Engineering a Nanobody Against a Bacterial Nucleotidyltransferase Domain

The target was a bacterial protein containing a polymerase beta nucleotidyltransferase domain, and the binder was a 123-residue nanobody.

Target sequence: MDFGLKEFDLSYIIKKVSEFNEIEKAVIFGSRAKGNYKAGSDIDIAIMGDKVNFDVMSKLHSLLEDRGPLPYLFDIIDYTHLNHDELKAHIDRVGKVIYEKTVSNEKE

Starting nanobody: QVQLVESGGGLVQAGGSLRLSCAASGRTLSSATVAWFRQAPGKEREFVAAVTSNGKTNYADSVKGRFTISRDNAKNTVFLQMNSLKPEDTAVYYCAAGVPSSNPNEEYRYQYWGQGTQVTVSS

Here is the predicted structure of the unmutated complex.
Amino acid sequence: MDFGLKEFDLSYIIKKVSEFNEIEKAVIFGSRAKGNYKAGSDIDIAIMGDKVNFDVMSKLHSLLEDRGPLPYLFDIIDYTHLNHDELKAHIDRVGKVIYEKTVSNEKE
Amino acid sequence: QVQLVESGGGLVQAGGSLRLSCAASGRTLSSATVAWFRQAPGKEREFVAAVTSNGKTNYADSVKGRFTISRDNAKNTVFLQMNSLKPEDTAVYYCAAGVPSSNPNEEYRYQYWGQGTQVTVSS
Repeated sequence: MDFGLKEFDLSYIIKKVSEFNEIEKAVIFGSRAKGNYKAGSDIDIAIMGDKVNFDVMSKLHSLLEDRGPLPYLFDIIDYTHLNHDELKAHIDRVGKVIYEKTVSNEKE
Repeated sequence: QVQLVESGGGLVQAGGSLRLSCAASGRTLSSATVAWFRQAPGKEREFVAAVTSNGKTNYADSVKGRFTISRDNAKNTVFLQMNSLKPEDTAVYYCAAGVPSSNPNEEYRYQYWGQGTQVTVSS
């Protein structure tokens, strides 16, 4: 399961997501999770966590799209606070977990 | 968090103009995509226009050439200039803010929403 991404590219995404304590879990969904992507398809990522907010979303987006070495466009969704049942159902059906925070990442 | 307050709505005759404002507090909009949506009675909320942090704009086909979205980061405010108004433009207009997206016309992309301002266009 590679989402049409090089191993380095996927590892980079996971690393950047993991740098945010607020993010408990991250899921790739959309065409890259279904395997029907095209050249130039965006990377759709749903992130989860009660503390996820606009600041987290903005910083992550910038790290992945503006400041990173990757040639992709990213669409990031705050799954925990999403008010869209159909999209949640889609993410639940086709989404593939790429990151899940361990308890040891939480600061006391 | 971002709090959004719309203003500038009202009653206007067909062919007239209105300028809507969306003022933000709590955080700056400078890194956000900001959009206007509208909802007429008995209809689903629909996309009107969006402006990115870099000033790129998108419009629904039904308003192209009549409406102009703009942002003033110094005032932390986004505007919708509505010209050549038609009765079909009657709706509650909502301001929304979210992170950049390749699909700015989708409601679920926007985490923060205002309360709405009524625009009524009489014939």

The site on the target included helical residues such as Phe54, Met57 and His61, together with a strand running from Leu73 to Asp78. The nanobody approached it mainly through its third complementarity-determining region, CDR3. Residues are numbered sequentially along each chain, not by an antibody scheme.

All complexes were modeled, and the binding outcomes were predicted from them rather than measured. Each mutant was made from and compared with the current lead, initially the starting nanobody.

1. The mutant with valine in place of Ser101 and phenylalanine in place of Ser102 was predicted to bind worse. Both CDR3 serines had hydrogen-bonded to target Asp75, and Ser102 also to target Asp42. Neither replacement offered a hydroxyl group, but the mutant could not be placed reliably, leaving the cause uncertain.

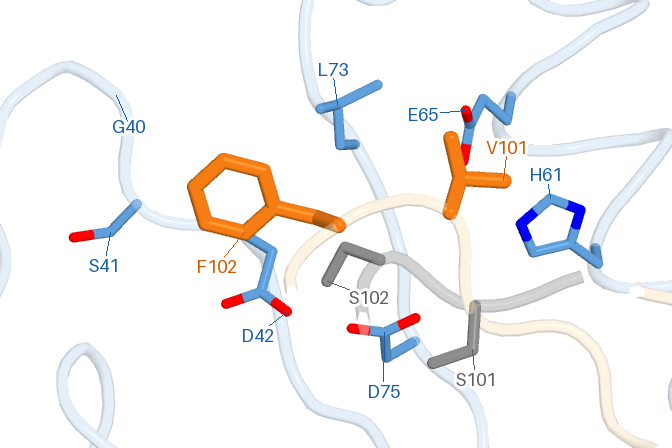
Valine and phenylalanine (orange) in place of Ser101 and Ser102 (gray), with target residues including Asp42 and Asp75 (blue). Here and below, any dashes link polar atoms that lie close in one sampled model; a bond that most other predictions lack is treated as absent in the text.

2. The binder received asparagine in place of Pro100 and tyrosine in place of Ser102, with no net effect on predicted binding. Position 100 gave up packing against target His61 and only grazed Asp75. Tyr102 rested against target Asp42 and kept the backbone hydrogen bond to Asp75, suggesting that the serine's side-chain bonds were replaceable. Neither substitution was kept.

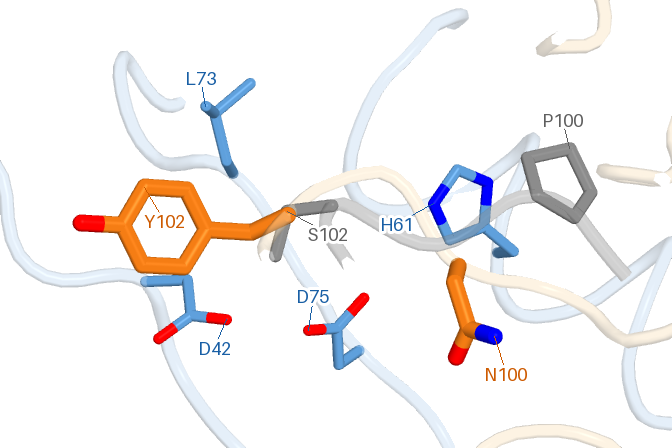
Asparagine in place of Pro100 and tyrosine in place of Ser102, with target Asp42, His61 and Asp75.

3. Carrying tryptophan in place of Ala32, the binder was expected to attach less firmly. This CDR1 alanine had lain against target Phe54. The bulky indole may have lacked room there, although no dependable model emerged to show it.

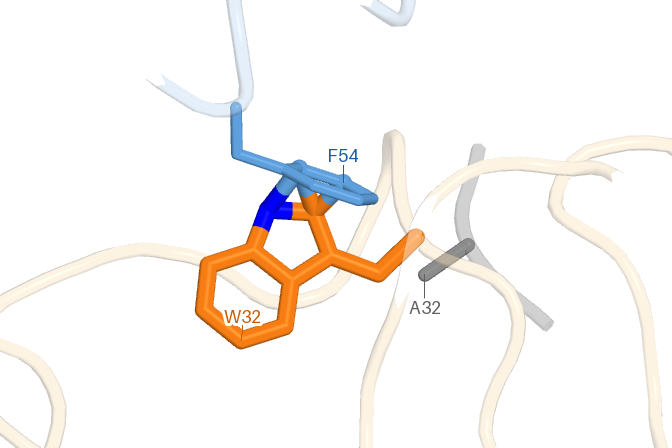
Tryptophan in place of Ala32, with target Phe54.

4. The mutant with leucine in place of Ser101 was predicted to bind worse. The serine had hydrogen-bonded to target Asp75, while the leucine's contacts could not be assigned with confidence. A larger, nonpolar side chain apparently suited this position poorly.

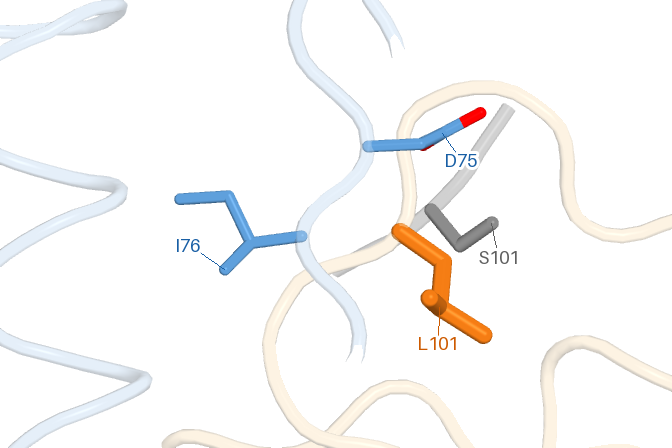
Leucine in place of Ser101, with target Asp75 and Ile76.

5. CDR3 received threonine in place of Pro100 and glutamine in place of Tyr112, and predicted binding was enhanced. Position 100 exchanged packing against target His61 for a hydrogen bond to Asp75, while binder Ser101 lost its own bond to that aspartate. Gln112 still lay against target Phe54, without the tyrosine's hydrogen bond to its backbone. Binder Val2 and Ala97 also met Phe54 now, and binder Val99 traded target Ser58 for His61. Neither substitution could be credited alone, and both entered the current lead.

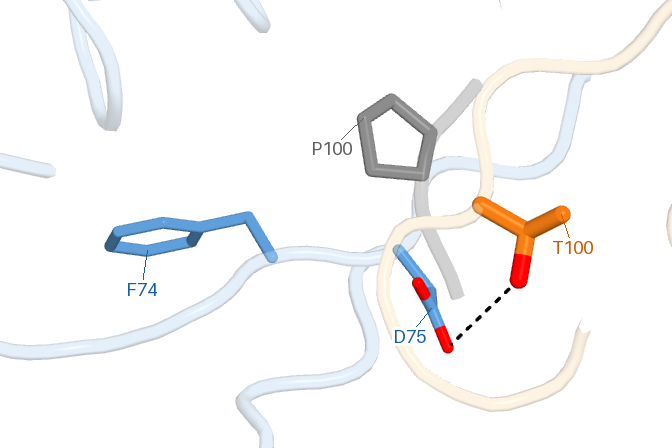
Threonine in place of Pro100, with target Phe74 and Asp75 and the earlier binder superimposed on the new pose.

6. With isoleucine in place of Gln111 and valine in place of Gln112, the binder was expected to attach less firmly. Gln111 had hydrogen-bonded to the backbone of target Asp78. Isoleucine instead contacted target Phe54 and Met57, while position 112 stayed against Phe54. The added packing may not have repaid the lost bond, though either substitution could have been responsible.

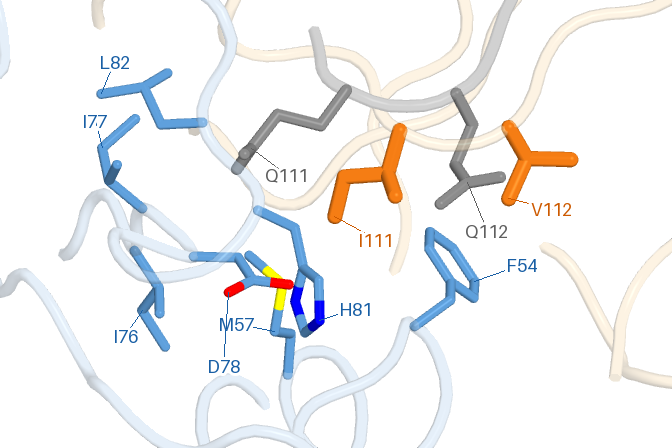
Isoleucine in place of Gln111 and valine in place of Gln112, with target Phe54, Met57 and Asp78.

7. The mutant with phenylalanine in place of Arg109 was predicted to bind about as well. This CDR3 arginine had formed salt bridges with target Asp44 and Asp75. The ring lay against both and against target Ile77, and binder Ser101 gained a backbone hydrogen bond with target Phe74. The new contacts plausibly offset the lost charge pairing, but the current lead kept its arginine.

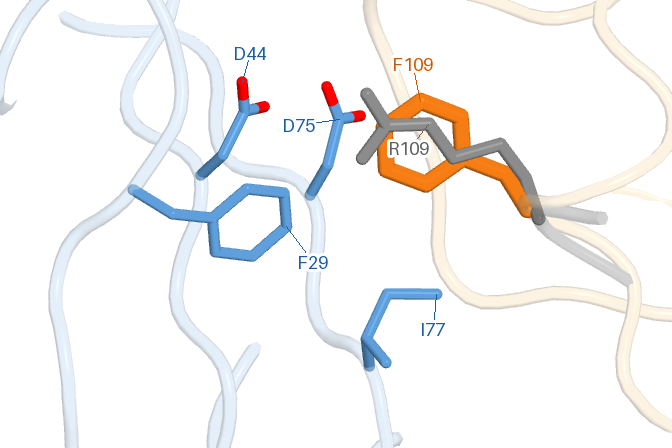
Phenylalanine in place of Arg109, with target Asp44, Asp75 and Ile77.

8. The binder received glutamate in place of Tyr108, which enhanced predicted binding. Both side chains rested against target His84 and Leu87. Binder Ser101 gained the backbone bond with target Phe74, while binder Arg27 lost a salt bridge to target Asp55. Since the same backbone bond had accompanied no gain in mutant 7, the contacts did not clearly explain the result. This mutant became the current lead.

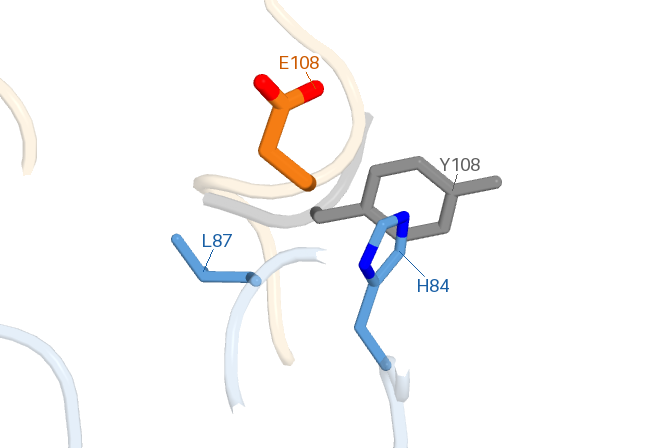
Glutamate in place of Tyr108, with target His84 and Leu87.

9. Carrying asparagine in place of Arg109, the binder was expected to attach far less firmly. No reliable complex was obtained. Short and neutral, asparagine presumably supplied neither arginine's salt bridges to target Asp44 and Asp75 nor the broad packing surface that phenylalanine had offered.

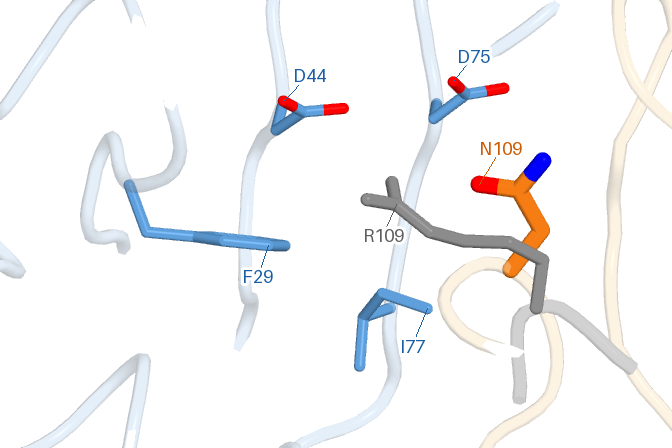
Asparagine in place of Arg109, with target Asp44, Asp75 and Ile77.

10. The mutant with histidine in place of Gly98 was predicted to bind far worse. This CDR3 glycine had only brushed target Phe54, whereas histidine hydrogen-bonded to target Asp75 and contacted Ile77. However, binder Thr100 lost its bond to Asp75, and binder Val99 its packing against target Ile76. A side chain here probably disturbed its neighbors.

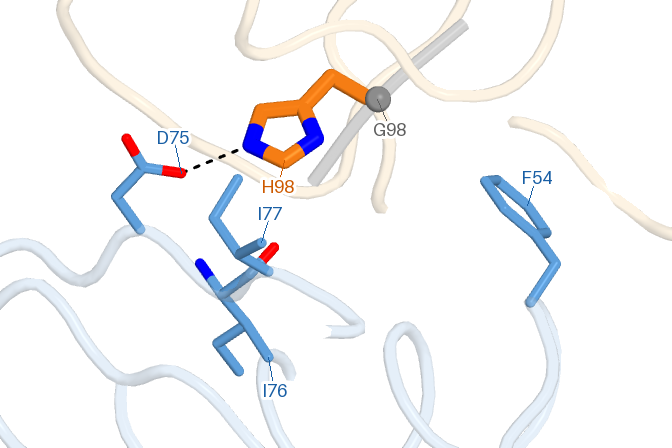
Histidine in place of Gly98, with target Phe54, Asp75 and Ile77.

11. The base of CDR3 received histidine in place of Ala97, and predicted binding was impaired. Contact with target Phe54 persisted, but binder Gln1 lost its contacts with target Asn53 and Phe54, and binder Ser31 parted from target Ser58. The larger ring may have nudged the nanobody away from the helix.

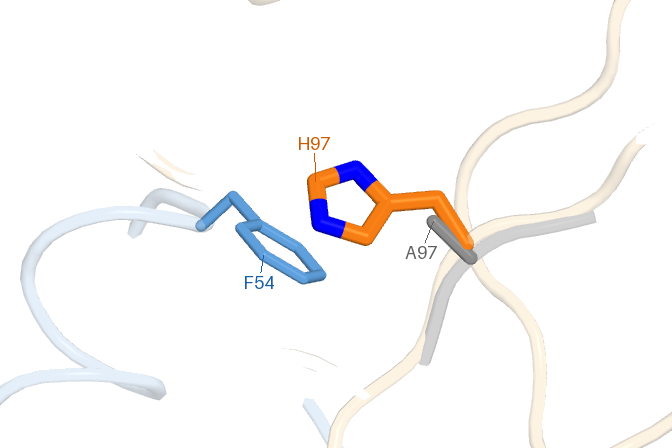
Histidine in place of Ala97, with target Phe54.

12. With alanine in place of Ser101, the binder was expected to attach less firmly. In the current lead, this serine hydrogen-bonded to target His61, Glu65 and the Phe74 backbone. Alanine retained only the packing against target Leu73 and the backbone bond to Asp75, suggesting that the hydroxyl mattered.

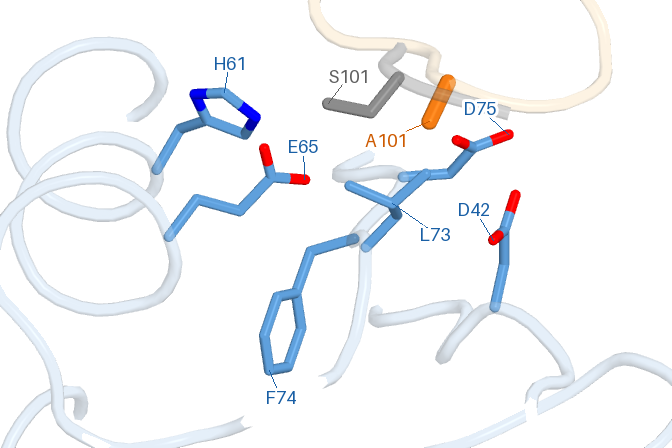
Alanine in place of Ser101, with target His61, Glu65 and Phe74.

13. The mutant with arginine in place of Ser101 was predicted to bind worse. Arginine formed salt bridges with target Glu65 and Asp66 but gave up the bonds to His61 and Phe74. Complementary charge apparently could not replace the close fit of a small polar group between helix and strand.

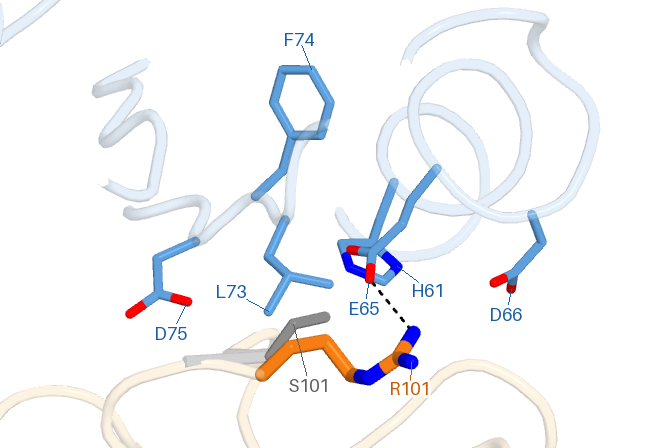
Arginine in place of Ser101, with target His61, Glu65, Asp66 and Phe74.

14. CDR3 received phenylalanine in place of Val99, and predicted binding was greatly enhanced. Like valine, it contacted target Phe54, Met57 and His61 and shared a backbone hydrogen bond with Ile76, but its packing now included Ser58 rather than Ile76. Binder Arg27 gained contact with target Phe54 as binder Ala32 and Ala97 lost it, and the backbone of binder Ser31 bonded to target His61. The aromatic ring probably covered the helical surface more fully. This mutant became the current lead.

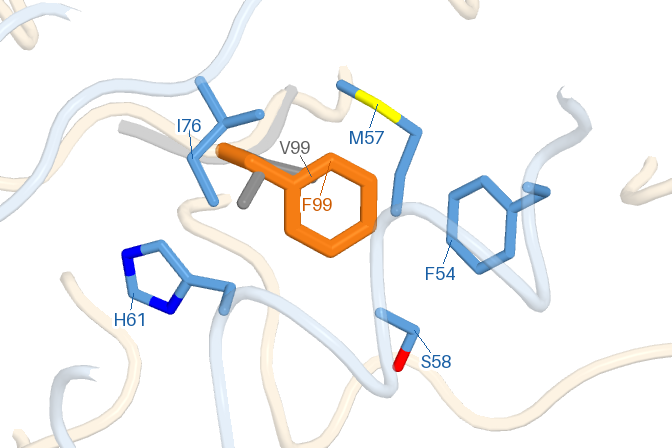
Phenylalanine in place of Val99, with target Phe54, Met57, Ser58 and His61.

15. Carrying glutamine in place of Asn103, the binder was expected to attach about as firmly. This CDR3 asparagine had hydrogen-bonded to target Asp75, which the longer amide merely skimmed. Binder Ser101 lost its backbone bond with target Phe74, but binder Ser102 gained a bond to Asp75, perhaps compensating. The substitution was not kept.

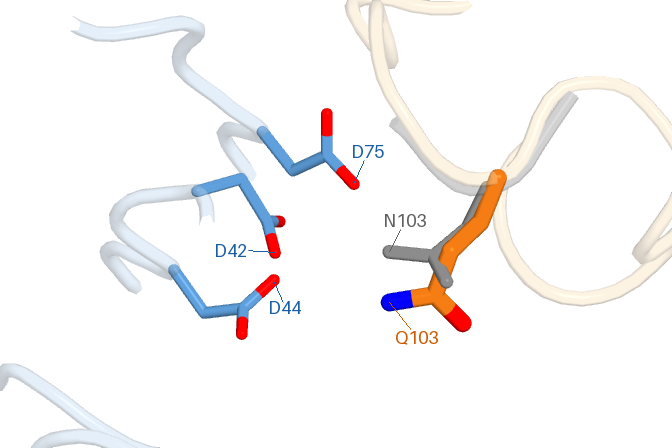
Glutamine in place of Asn103, with target Asp42, Asp44 and Asp75.

16. The mutant with aspartate in place of Gln111 was predicted to bind worse. The shorter side chain scarcely reached target Met57 and Asp78, and its charge may have been repelled by the latter. As with isoleucine, the hydrogen bond to the Asp78 backbone disappeared, a plausible common cause.

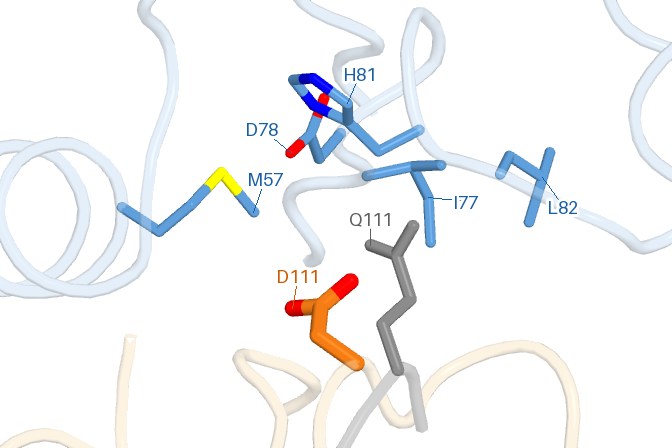
Aspartate in place of Gln111, with target Met57 and Asp78.

17. The binder received proline in place of Phe99, and predicted binding was severely impaired. The mutant's position on the target was uncertain. Proline lacks both the aromatic ring that had covered the helix and a backbone amide hydrogen, so it probably compromised both the packing and the pairing with target Ile76.

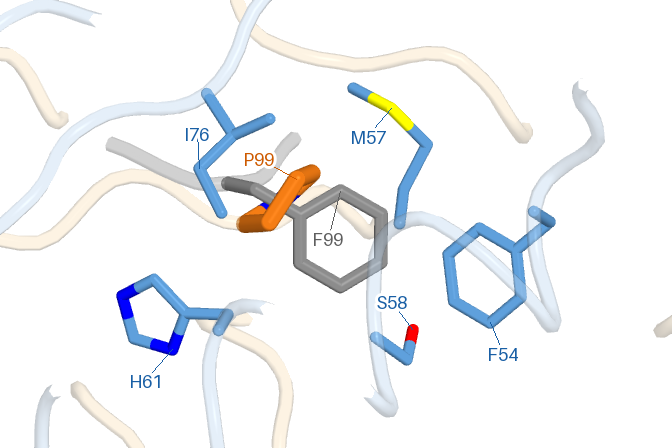
Proline in place of Phe99, with target Phe54, Met57, His61 and Ile76.

The best design was mutant 14, which carried Phe99, Thr100, Glu108 and Gln112. Its interface was modeled with confidence, and it was predicted to bind far better than the starting nanobody.

Final nanobody: QVQLVESGGGLVQAGGSLRLSCAASGRTLSSATVAWFRQAPGKEREFVAAVTSNGKTNYADSVKGRFTISRDNAKNTVFLQMNSLKPEDTAVYYCAAGFTSSNPNEEERYQQWGQGTQVTVSS

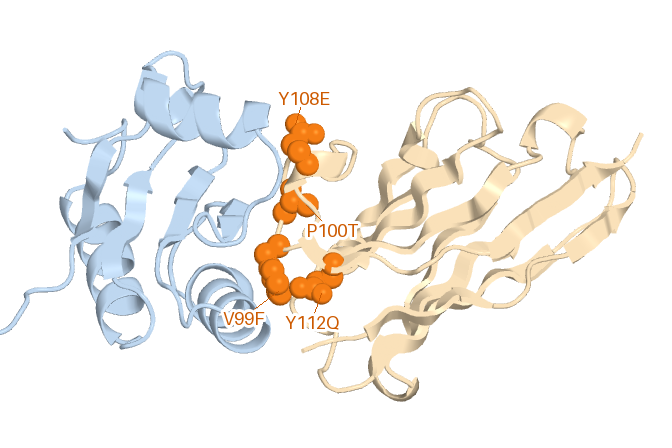
The final complex, with the target pale blue, the binder pale orange and the substituted side chains as orange spheres.

For this target, the predictions favored a CDR3 that engaged helix and strand together. On the binder, they favored an aromatic ring at position 99 and a small hydroxyl-bearing serine at 101, with backbones paired to target Ile76 and Phe74. Binder Thr100, adopted together with Gln112, added a polar contact with target Asp75. Elsewhere on the binder, position 108 did better with glutamate than tyrosine, 109 accepted arginine for salt bridges or phenylalanine for packing, and 111 favored a glutamine that reached the backbone of target Asp78. Positions 102 and 103 appeared more tolerant.

The predictions argued against bulky side chains at binder positions 32, 97 and 98, proline at 99, nonpolar or long residues at 101, and short polar replacements at 109 and 111. They also warned against judging a substitution by its new contacts alone, since these sometimes came at the expense of existing hydrogen bonds to the target strand.